The target is a bacterial phosphoglycolate phosphatase: MYNTYIFDLDGTLLDTITDLAASCNYALRTHGMPEHSVDDVRRFVGNGVRKLMERAIPHGAENPDFEATFATFREHYMHHSLDTTQPYPGIPEVLAELKARGCRLAVVSNKMMAATVELCRHFFPDTIEVAIGEHEAEGIRKKPAPDTVFAALRELGVEKDRAVYVGDSDVDVQTAANSGLPCISVLWGFRDRDFLIQHGAKTFISAPSELLL

The starting binder is a nanobody: EVQLVESGGGLVQPGGSLRLSCAASGFTFDDSAMSWVRQAPGKGLEWIGIIEWSGSTDYNPSLKSLVTISRDNSKNTLYLQMNSLRAEDTATYYCAKIALMGVRKSSDPRDLDYWGQGTTVTVSS

Structure prediction before any mutation:
Amino acid sequence: MYNTYIFDLDGTLLDTITDLAASCNYALRTHGMPEHSVDDVRRFVGNGVRKLMERAIPHGAENPDFEATFATFREHYMHHSLDTTQPYPGIPEVLAELKARGCRLAVVSNKMMAATVELCRHFFPDTIEVAIGEHEAEGIRKKPAPDTVFAALRELGVEKDRAVYVGDSDVDVQTAANSGLPCISVLWGFRDRDFLIQHGAKTFISAPSELLL
Amino acid sequence: EVQLVESGGGLVQPGGSLRLSCAASGFTFDDSAMSWVRQAPGKGLEWIGIIEWSGSTDYNPSLKSLVTISRDNSKNTLYLQMNSLRAEDTATYYCAKIALMGVRKSSDPRDLDYWGQGTTVTVSS
């Protein structure tokens, strides 16, 4: 029985893909670059917003307009991260029940720190206690390094021996392994079952309510 | 070290307006959510509202019509505009920094990790 849950955000708790794709395509359009489908952008997400734009921009980081295009993405997303973003069905109810059972809940994400915190405060203010996004400038390496998980456990003041990691991608499977935590892979997010199995996922759930079993 | 210095308090007549300022240093202001709280003489702390890094605001419903929180990230400054002031608004007003990783409900004091010294507003005829 777990008493501490460390959640990924994008594709696990929040369906963020439409807003991420909108900001990505806004930046590309502004700088005269080809736009991507939502499905393309879904494949680009997971390794932080800089890597997302490296994947989206022609020639990636070698494009002379990369930094300007990335800055446009960040500015647009700052003002549009709540346009269509919603929790997946069942998530708010499951988080409330876990809290009622006395569980400790945190989020770790490679998304920008400020956006991660604002989204969690907006959607989960009564349940999530700690949210950690990307802040490598503070010496905390992004996922799949275990740094953000250990920082979350430290902020919660809990030991990892009854903690579980919940995520939707290969990055989450690797992060859990690097942290020494079991991983529950959700099937409603950005990656399908076959992809997750290929990347070492072993425990799957198809609906948020299965976290309560 | 985190520093928050409030200013702009003073004596104001009922019905008047006042703008408080909070100069912030020692942390990345642009990435932080900020809050205002107040304490009337002999009373407990009362949450006024929060402003996110994005500029989005949420307020104590009982004060929403009287206050506006704003921020100027280029000056690392938080503001509280108060209008139609009443004697019951007499209090010491504090700005506060929300903990970087704290995501609890915005009125939850467990996420207020640093406060200023306060500035006193007296509403009196």
């Amino acid at each position: 029985m777990y008493n501490t849950y460390i959640f990924d955000l994008d594709g696990t708790l929040l369906d963020t893909i439409t807003d991420l794709a909108a900001s990505c395509n806004y930046a590309l359009r502004t700088h005269g670059m080809p736009e991507h489908s939502v499905d393309d952008v879904r494949r680009f997400v997971g390794n932080g917003v800089r890597k997302l734009m490296e994947r989206a921009i022609p020639h990636g980081a070698e494009n002379p307009d990369f930094e300007a295009t990335f800055a446009t993405f960040r500015e647009h997303y700052m003002h549009h991260s709540l346009d269509t973003t919603q929790p997946y069905p069942g998530i708010p109810e499951v988080l409330a029940e876990l809290k009622a059972r006395g569980c400790r809940l945190a989020v770790v994400s490679n998304k920008m720190m400020a956006a991660t915190v604002e989204l969690c405060r907006h959607f989960f203010p009564d349940t999530i206690e700690v949210a950690i996004g990307e802040h490598e400038a503070e010496g905390i390496r992004k996922k799949p390094a275990p740094d953000t998980v250990f920082a979350a456990l430290r902020e919660l003041g809990v030991e990892k021996d009854r903690a579980v990691y919940v995520g939707d991608s290969d990055v989450d499977v690797q992060t859990a392994a690097n942290s020494g935590l079991p991983c529950i892979s959700v099937l409603w997010g950005f990656r399908d079952r076959d992809f997750l199995i290929q990347h070492g996922a072993k425990t799957f759930i198809s609906a948020p309510s299965e976290l309560l079993l | 070290e985190v520093q928050l210095v409030e200013s702009g308090g003073g004596l104001v007549q009922p019905g008047g307006s006042l703008r408080l300022s909070c100069a912030a240093s020692g942390f990345t202001f642009d990435d932080s959510a900020m809050s205002w709280v107040r304490q009337a003489p002999g009373k407990g702390l009362e949450w006024i509202g929060i402003i996110e890094w994005s500029g989005s605001t949420d307020y104590n419903p009982s004060l929403k019509s009287l206050v506006t929180i704003s921020r100027d990230n280029s000056k690392n400054t938080l503001y509280l505009q108060m209008n139609s002031l009443r004697a019951e608004d007499t209090a010491t007003y504090y700005c506060a920094k929300i903990a970087l990783m704290g995501v609890r409900k915005s009125s939850d004091p467990r996420d207020l990790d640093y406060w200023g010294q306060g500035t006193t507003v007296t509403v009196s005829s």

Numbering is sequential along each chain, with no antibody scheme. All structures and binding effects here are computed, not measured.

The site centres on the target helix carrying M113, A114, E118 and R121, and the neighbouring V130–I132 strand. From the binder's CDR2, W53 and S54 hydrogen-bond to E118, while E52 forms a salt bridge with R121. From CDR3, M101 pairs its backbone with A131, and V103 sits between helix and strand.

## Mutant 1: CDR3

With A99W and K105F on the binder, predicted binding is down against the start, our running best. A99 only grazes target R121, and K105 grazes P125 and D126. The aromatics may be too bulky, but the mutant cannot be placed reliably, so the cause stays open.

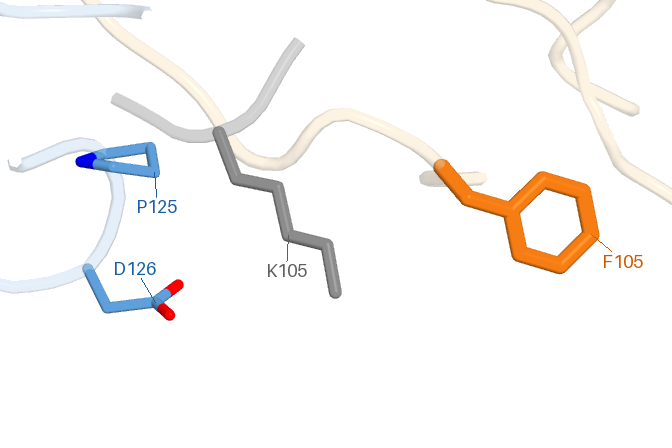
K105F laid onto the starting pose, with the old side chain gray, the new one orange, and target P125 and D126 blue. Only one of the repeated predictions is pictured each time, with dashes for its possible hydrogen bonds; the text follows the consensus of the predictions, so the two can differ.

## Mutant 2: CDR2 and CDR3

The pair E52D and A99S is predicted to underperform the running best by a wide margin. Aspartate keeps the charge of E52 but is shorter and may struggle to reach target R121. With no dependable pose and a second change present, that is conjecture.

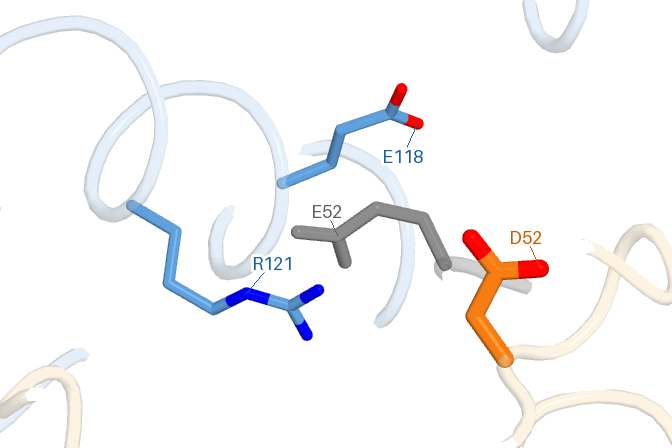
E52D beside target E118 and R121.

## Mutant 3: CDR2 and CDR3

Where S56Y and M101Y are made, modelled affinity climbs sharply. Y56, like the serine, only brushes target E118. Y101 keeps the backbone bond to A131 and the packing against M113, I132 and E155, and adds packing and a hydrogen bond with H135. That points to Y101, though the pair does not isolate it. Both changes enter the running best.

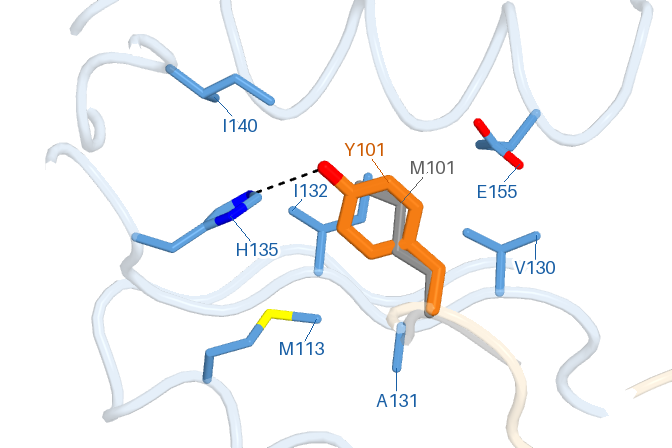
M101Y among target M113, A131, I132, H135 and E155.

## Mutant 4: CDR2 and CDR3

If we introduce S54A and V103I, we see much looser predicted binding. Alanine lacks the hydroxyl that bonds to target E118, and isoleucine may crowd the space V103 fills among V117, C120, I128 and V130. No trustworthy pose emerges, and either change could be responsible.

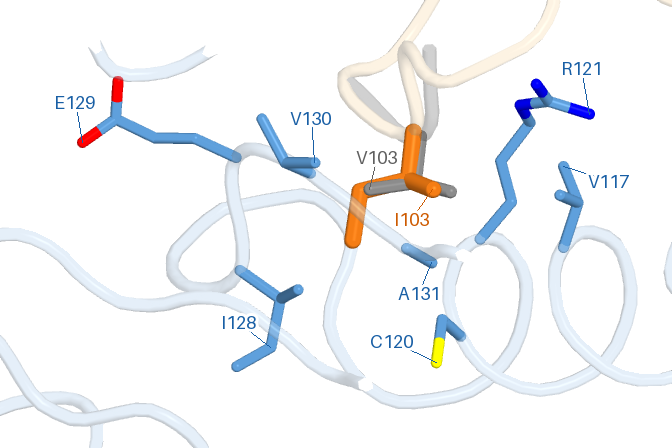
V103I among target V117, C120, R121 and I128–A131.

## Mutant 5: CDR2

The Y56R change helps predicted binding. Where tyrosine made only glancing contact, arginine forms a salt bridge with target E118, lies against L82 and hydrogen-bonds to the H79 backbone. Its positive charge may also ease the close approach of binder E52 to the likewise acidic E118. R56 joins Y101 in the running best.

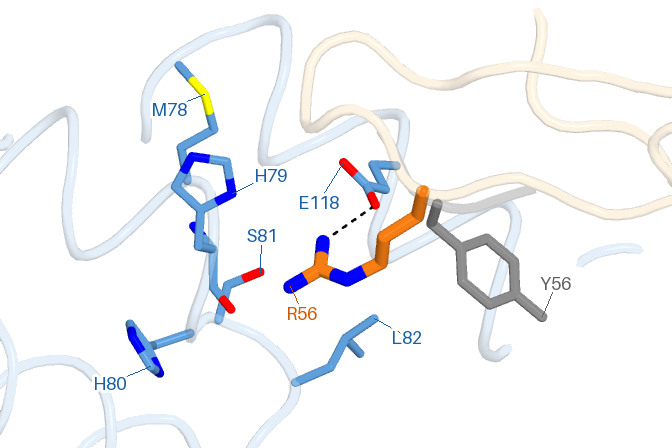
Y56R with target H79, L82 and E118.

## Mutant 6: CDR2

In the W53F and R56S mutant, computed binding is greatly diminished. Phenylalanine still meets target M78 and A114 but, lacking the indole NH, gives up the hydrogen bonding to A114 and E118. Serine bonds to E118 without arginine's charge or its reach to H79 and L82. Both losses may contribute.

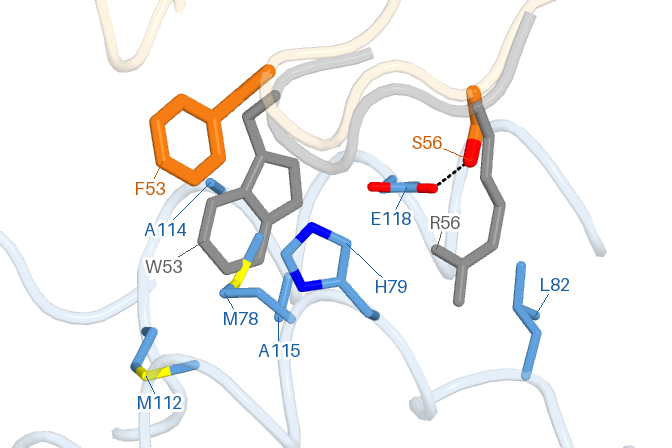
W53F and R56S near target M78, H79, L82, A114 and E118.

## Mutant 7: CDR3

L100V on the binder leaves predicted binding about flat. Leucine rests against target M113, whereas the shorter valine only skims M113, V117 and H135. That packing seems to matter little, and the running best keeps L100.

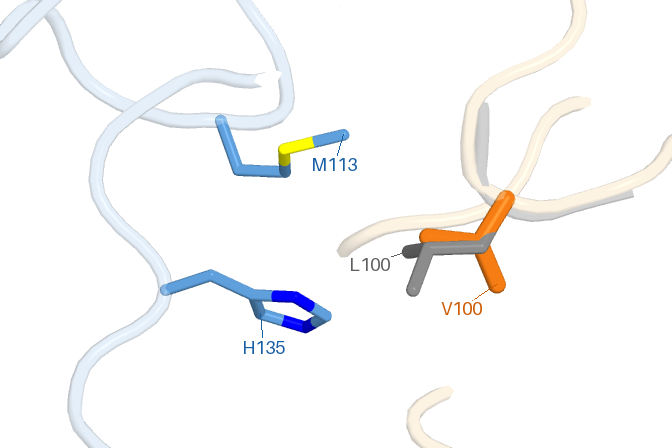
L100V beside target M113 and H135.

## Mutant 8: CDR2

E52N falls far short of the running best in the prediction. The amide removes the like-charge pairing with target E118, but reduces the R121 salt bridge to a hydrogen bond. The bridge is apparently worth much more than the repulsion costs.

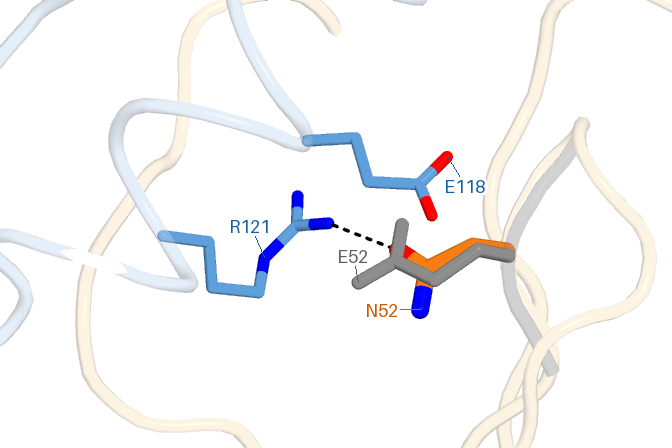
E52N with target E118 and R121.

## Mutant 9: CDR3

Where Y101F is made, expected affinity drops. The ring keeps its packing and the backbone still pairs with target A131, but the hydrogen bond to H135 is gone. Since only the hydroxyl is removed, this is good evidence that the bond contributes.

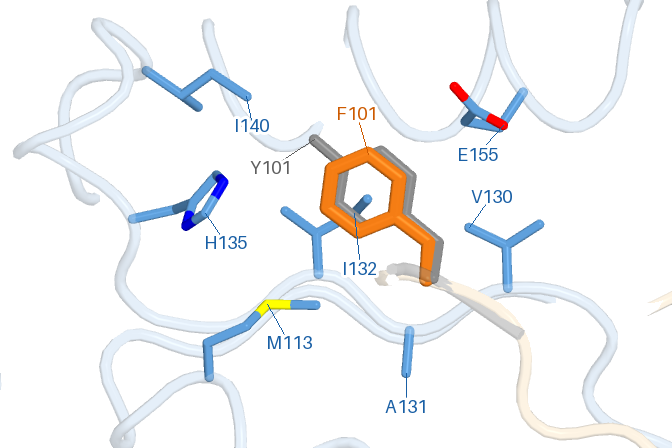
Y101F among target M113, A131, I132, H135 and E155.

## Mutant 10: CDR3

Introducing R104W gives much looser modelled binding. Arginine sits at the fringe, near target R121 and P125. Tryptophan gains packing against E129, but binder V103 loses contact with V117, suggesting that the large ring unsettles its neighbour. The lost charge could also matter.

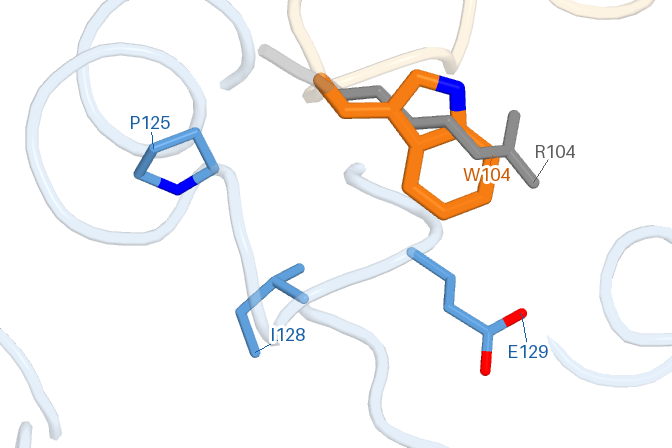
R104W near target P125, I128 and E129.

## Mutant 11: CDR1

The D31I change is roughly neutral for predicted binding. Both side chains scarcely reach target A114, so the added hydrophobic surface probably has little to bury against. D31 stays.

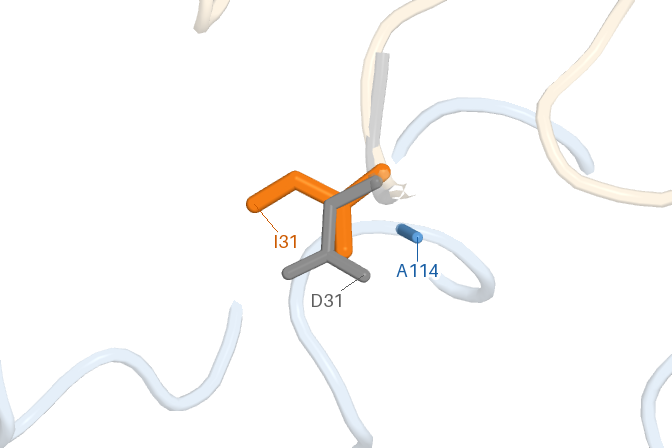
D31I near target A114.

## Mutant 12: CDR2 and CDR3

With W53F and L100R, computed binding is essentially preserved. F53 again loses the tryptophan's hydrogen bonds, while R100 keeps contact with target M113 and adds a salt bridge to E138. Binder V103 also gains a backbone bond to E129. Gains may offset losses, or both changes may be mild. Neither is carried forward.

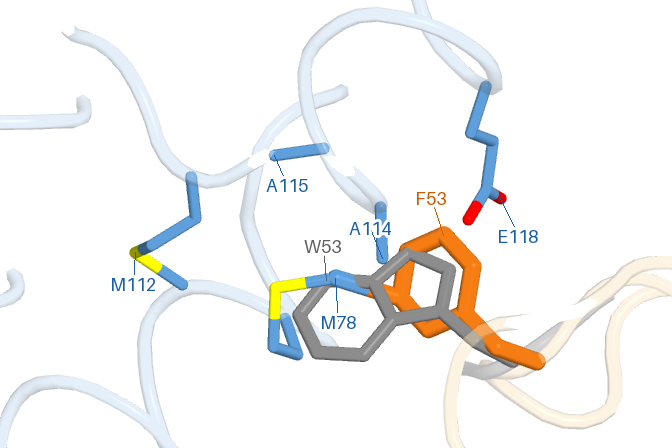
W53F beside target M78, A114, A115 and E118.

## Mutant 13: CDR2

W53Y and R56F on the binder send predicted binding far down. Tyrosine retains much of the tryptophan's packing and bonds to target E118 and the M78 backbone, but F56 forfeits the salt bridge and the H79 bond. Binder S54 and V103 also lose packing against M78 and V117 respectively, so the damage may extend beyond either change.

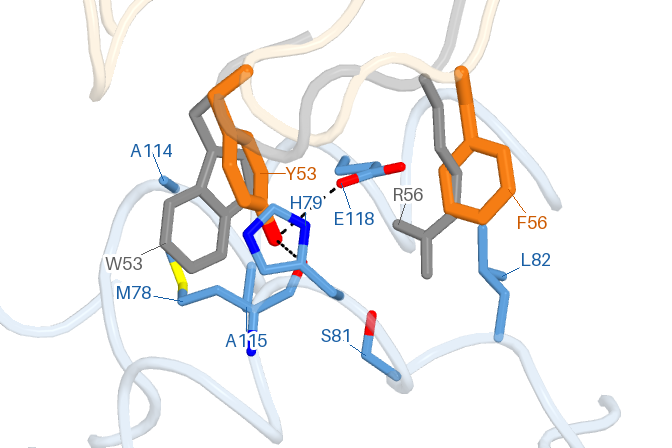
W53Y and R56F near target M78, H79, L82, A114 and E118.

## Mutant 14: CDR1 and CDR3

Together, D31W and I98F are predicted to underperform the running best. Both positions go from marginal contact to packing, W31 against target M113, A114, H135 and E138, and F98 against R121. These added contacts do not explain the decline.

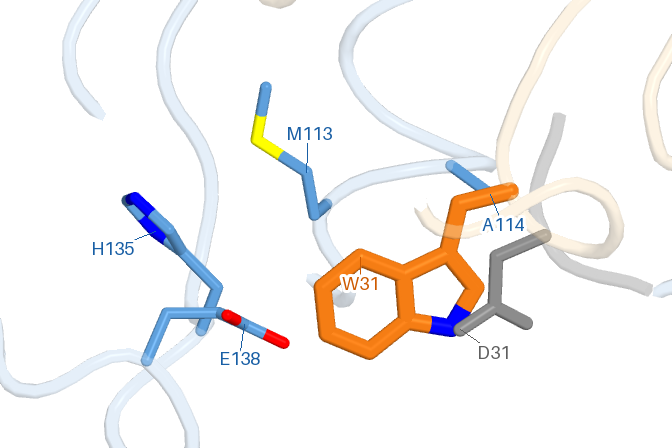
D31W with target M113, A114, H135 and E138.

## Mutant 15: CDR2

Where R56F is made alone, modelled affinity falls. The ring hardly engages target E118 and loses H79 and L82. The drop is smaller than in mutant 13, suggesting that W53Y carried its own cost there.

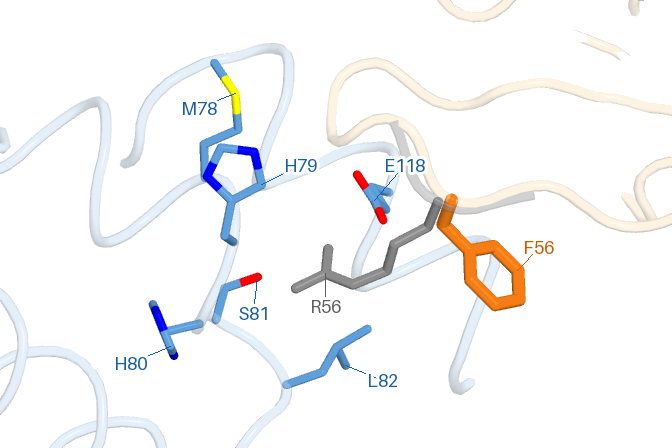
R56F near target H79, L82 and E118.

## Mutant 16: CDR2

If we put in R56N, the prediction is looser binding. Asparagine hydrogen-bonds to target E118, but a short, neutral amide apparently cannot replace the salt bridge and the contacts with H79 and L82.

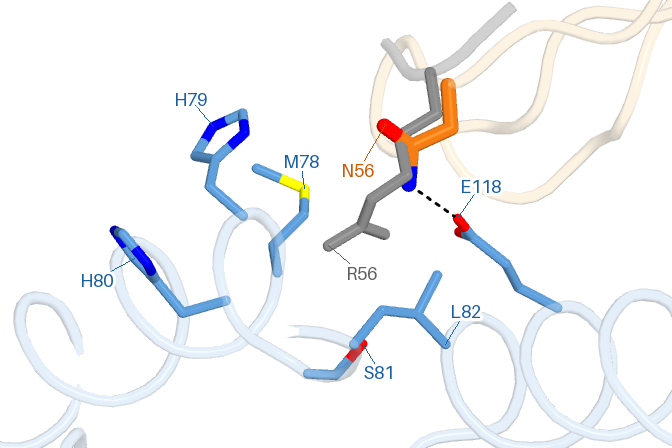
R56N near target H79, L82 and E118.

## Mutant 17: CDR2

The R56T change badly hurts predicted binding. Threonine also trades arginine's contacts for a hydrogen bond to target E118. In addition, binder W53 loses its bonds to A114 and E118 and its packing against A115, which may explain why threonine fares worse than asparagine.

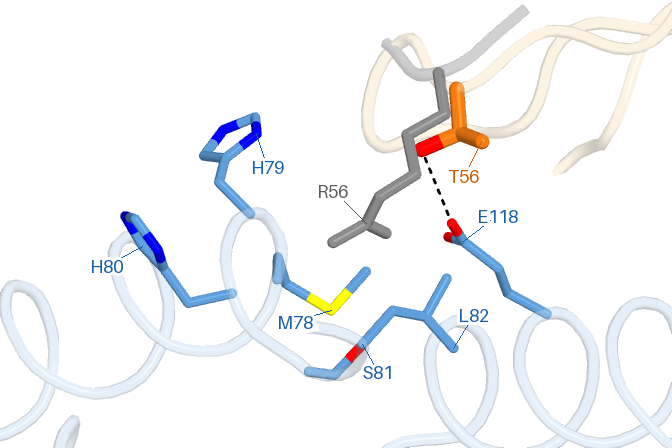
R56T near target H79, L82 and E118.

## Mutant 18: CDR2

In the R56L mutant, expected binding is much diminished. Leucine offers no polar group and only brushes target L82 and E118. Binder V103 also loses V117 and V130, so the interface may shift in a way that new packing by binder Y101 and K105 does not repay.

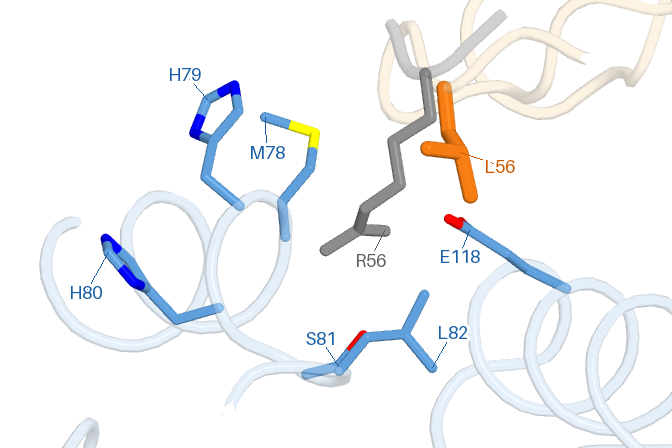
R56L near target H79, L82 and E118.

## What this target wants

The best design overall is mutant 5, carrying S56R and M101Y relative to the start, with far better predicted binding and a confidently modelled interface: EVQLVESGGGLVQPGGSLRLSCAASGFTFDDSAMSWVRQAPGKGLEWIGIIEWSGRTDYNPSLKSLVTISRDNSKNTLYLQMNSLRAEDTATYYCAKIALYGVRKSSDPRDLDYWGQGTTVTVSS

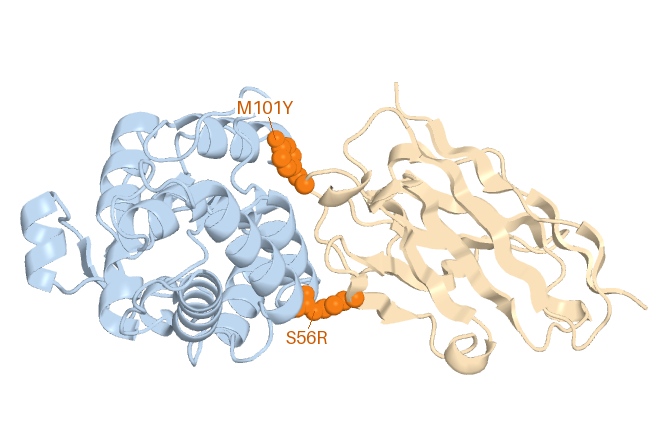
The whole complex, with the target pale blue, the binder pale orange, and binder R56 and Y101 as orange spheres.

In CDR2, the predictions favor complementing the charges on the target helix: glutamate at binder position 52 for R121, and arginine at 56 for E118, long enough to reach H79 and L82 as well. Tryptophan at 53 combines packing with hydrogen bonding, although phenylalanine is tolerated alongside L100R.

In CDR3, they favor tyrosine at 101, with its backbone paired to target A131 and its hydroxyl on H135. Binder V103 between helix and strand looks worth keeping, as does the CDR2 hydroxyl of S54, though these are only changed together. Positions 31 and 100 allow some variation without predicted gain.

The predictions argue against neutral side chains at 52 or 56, and against the large aromatics tried around the rim, at 104 alone or in pairs at 31 and 98 or 99 and 105. Extra contact there does not translate into better modelled binding.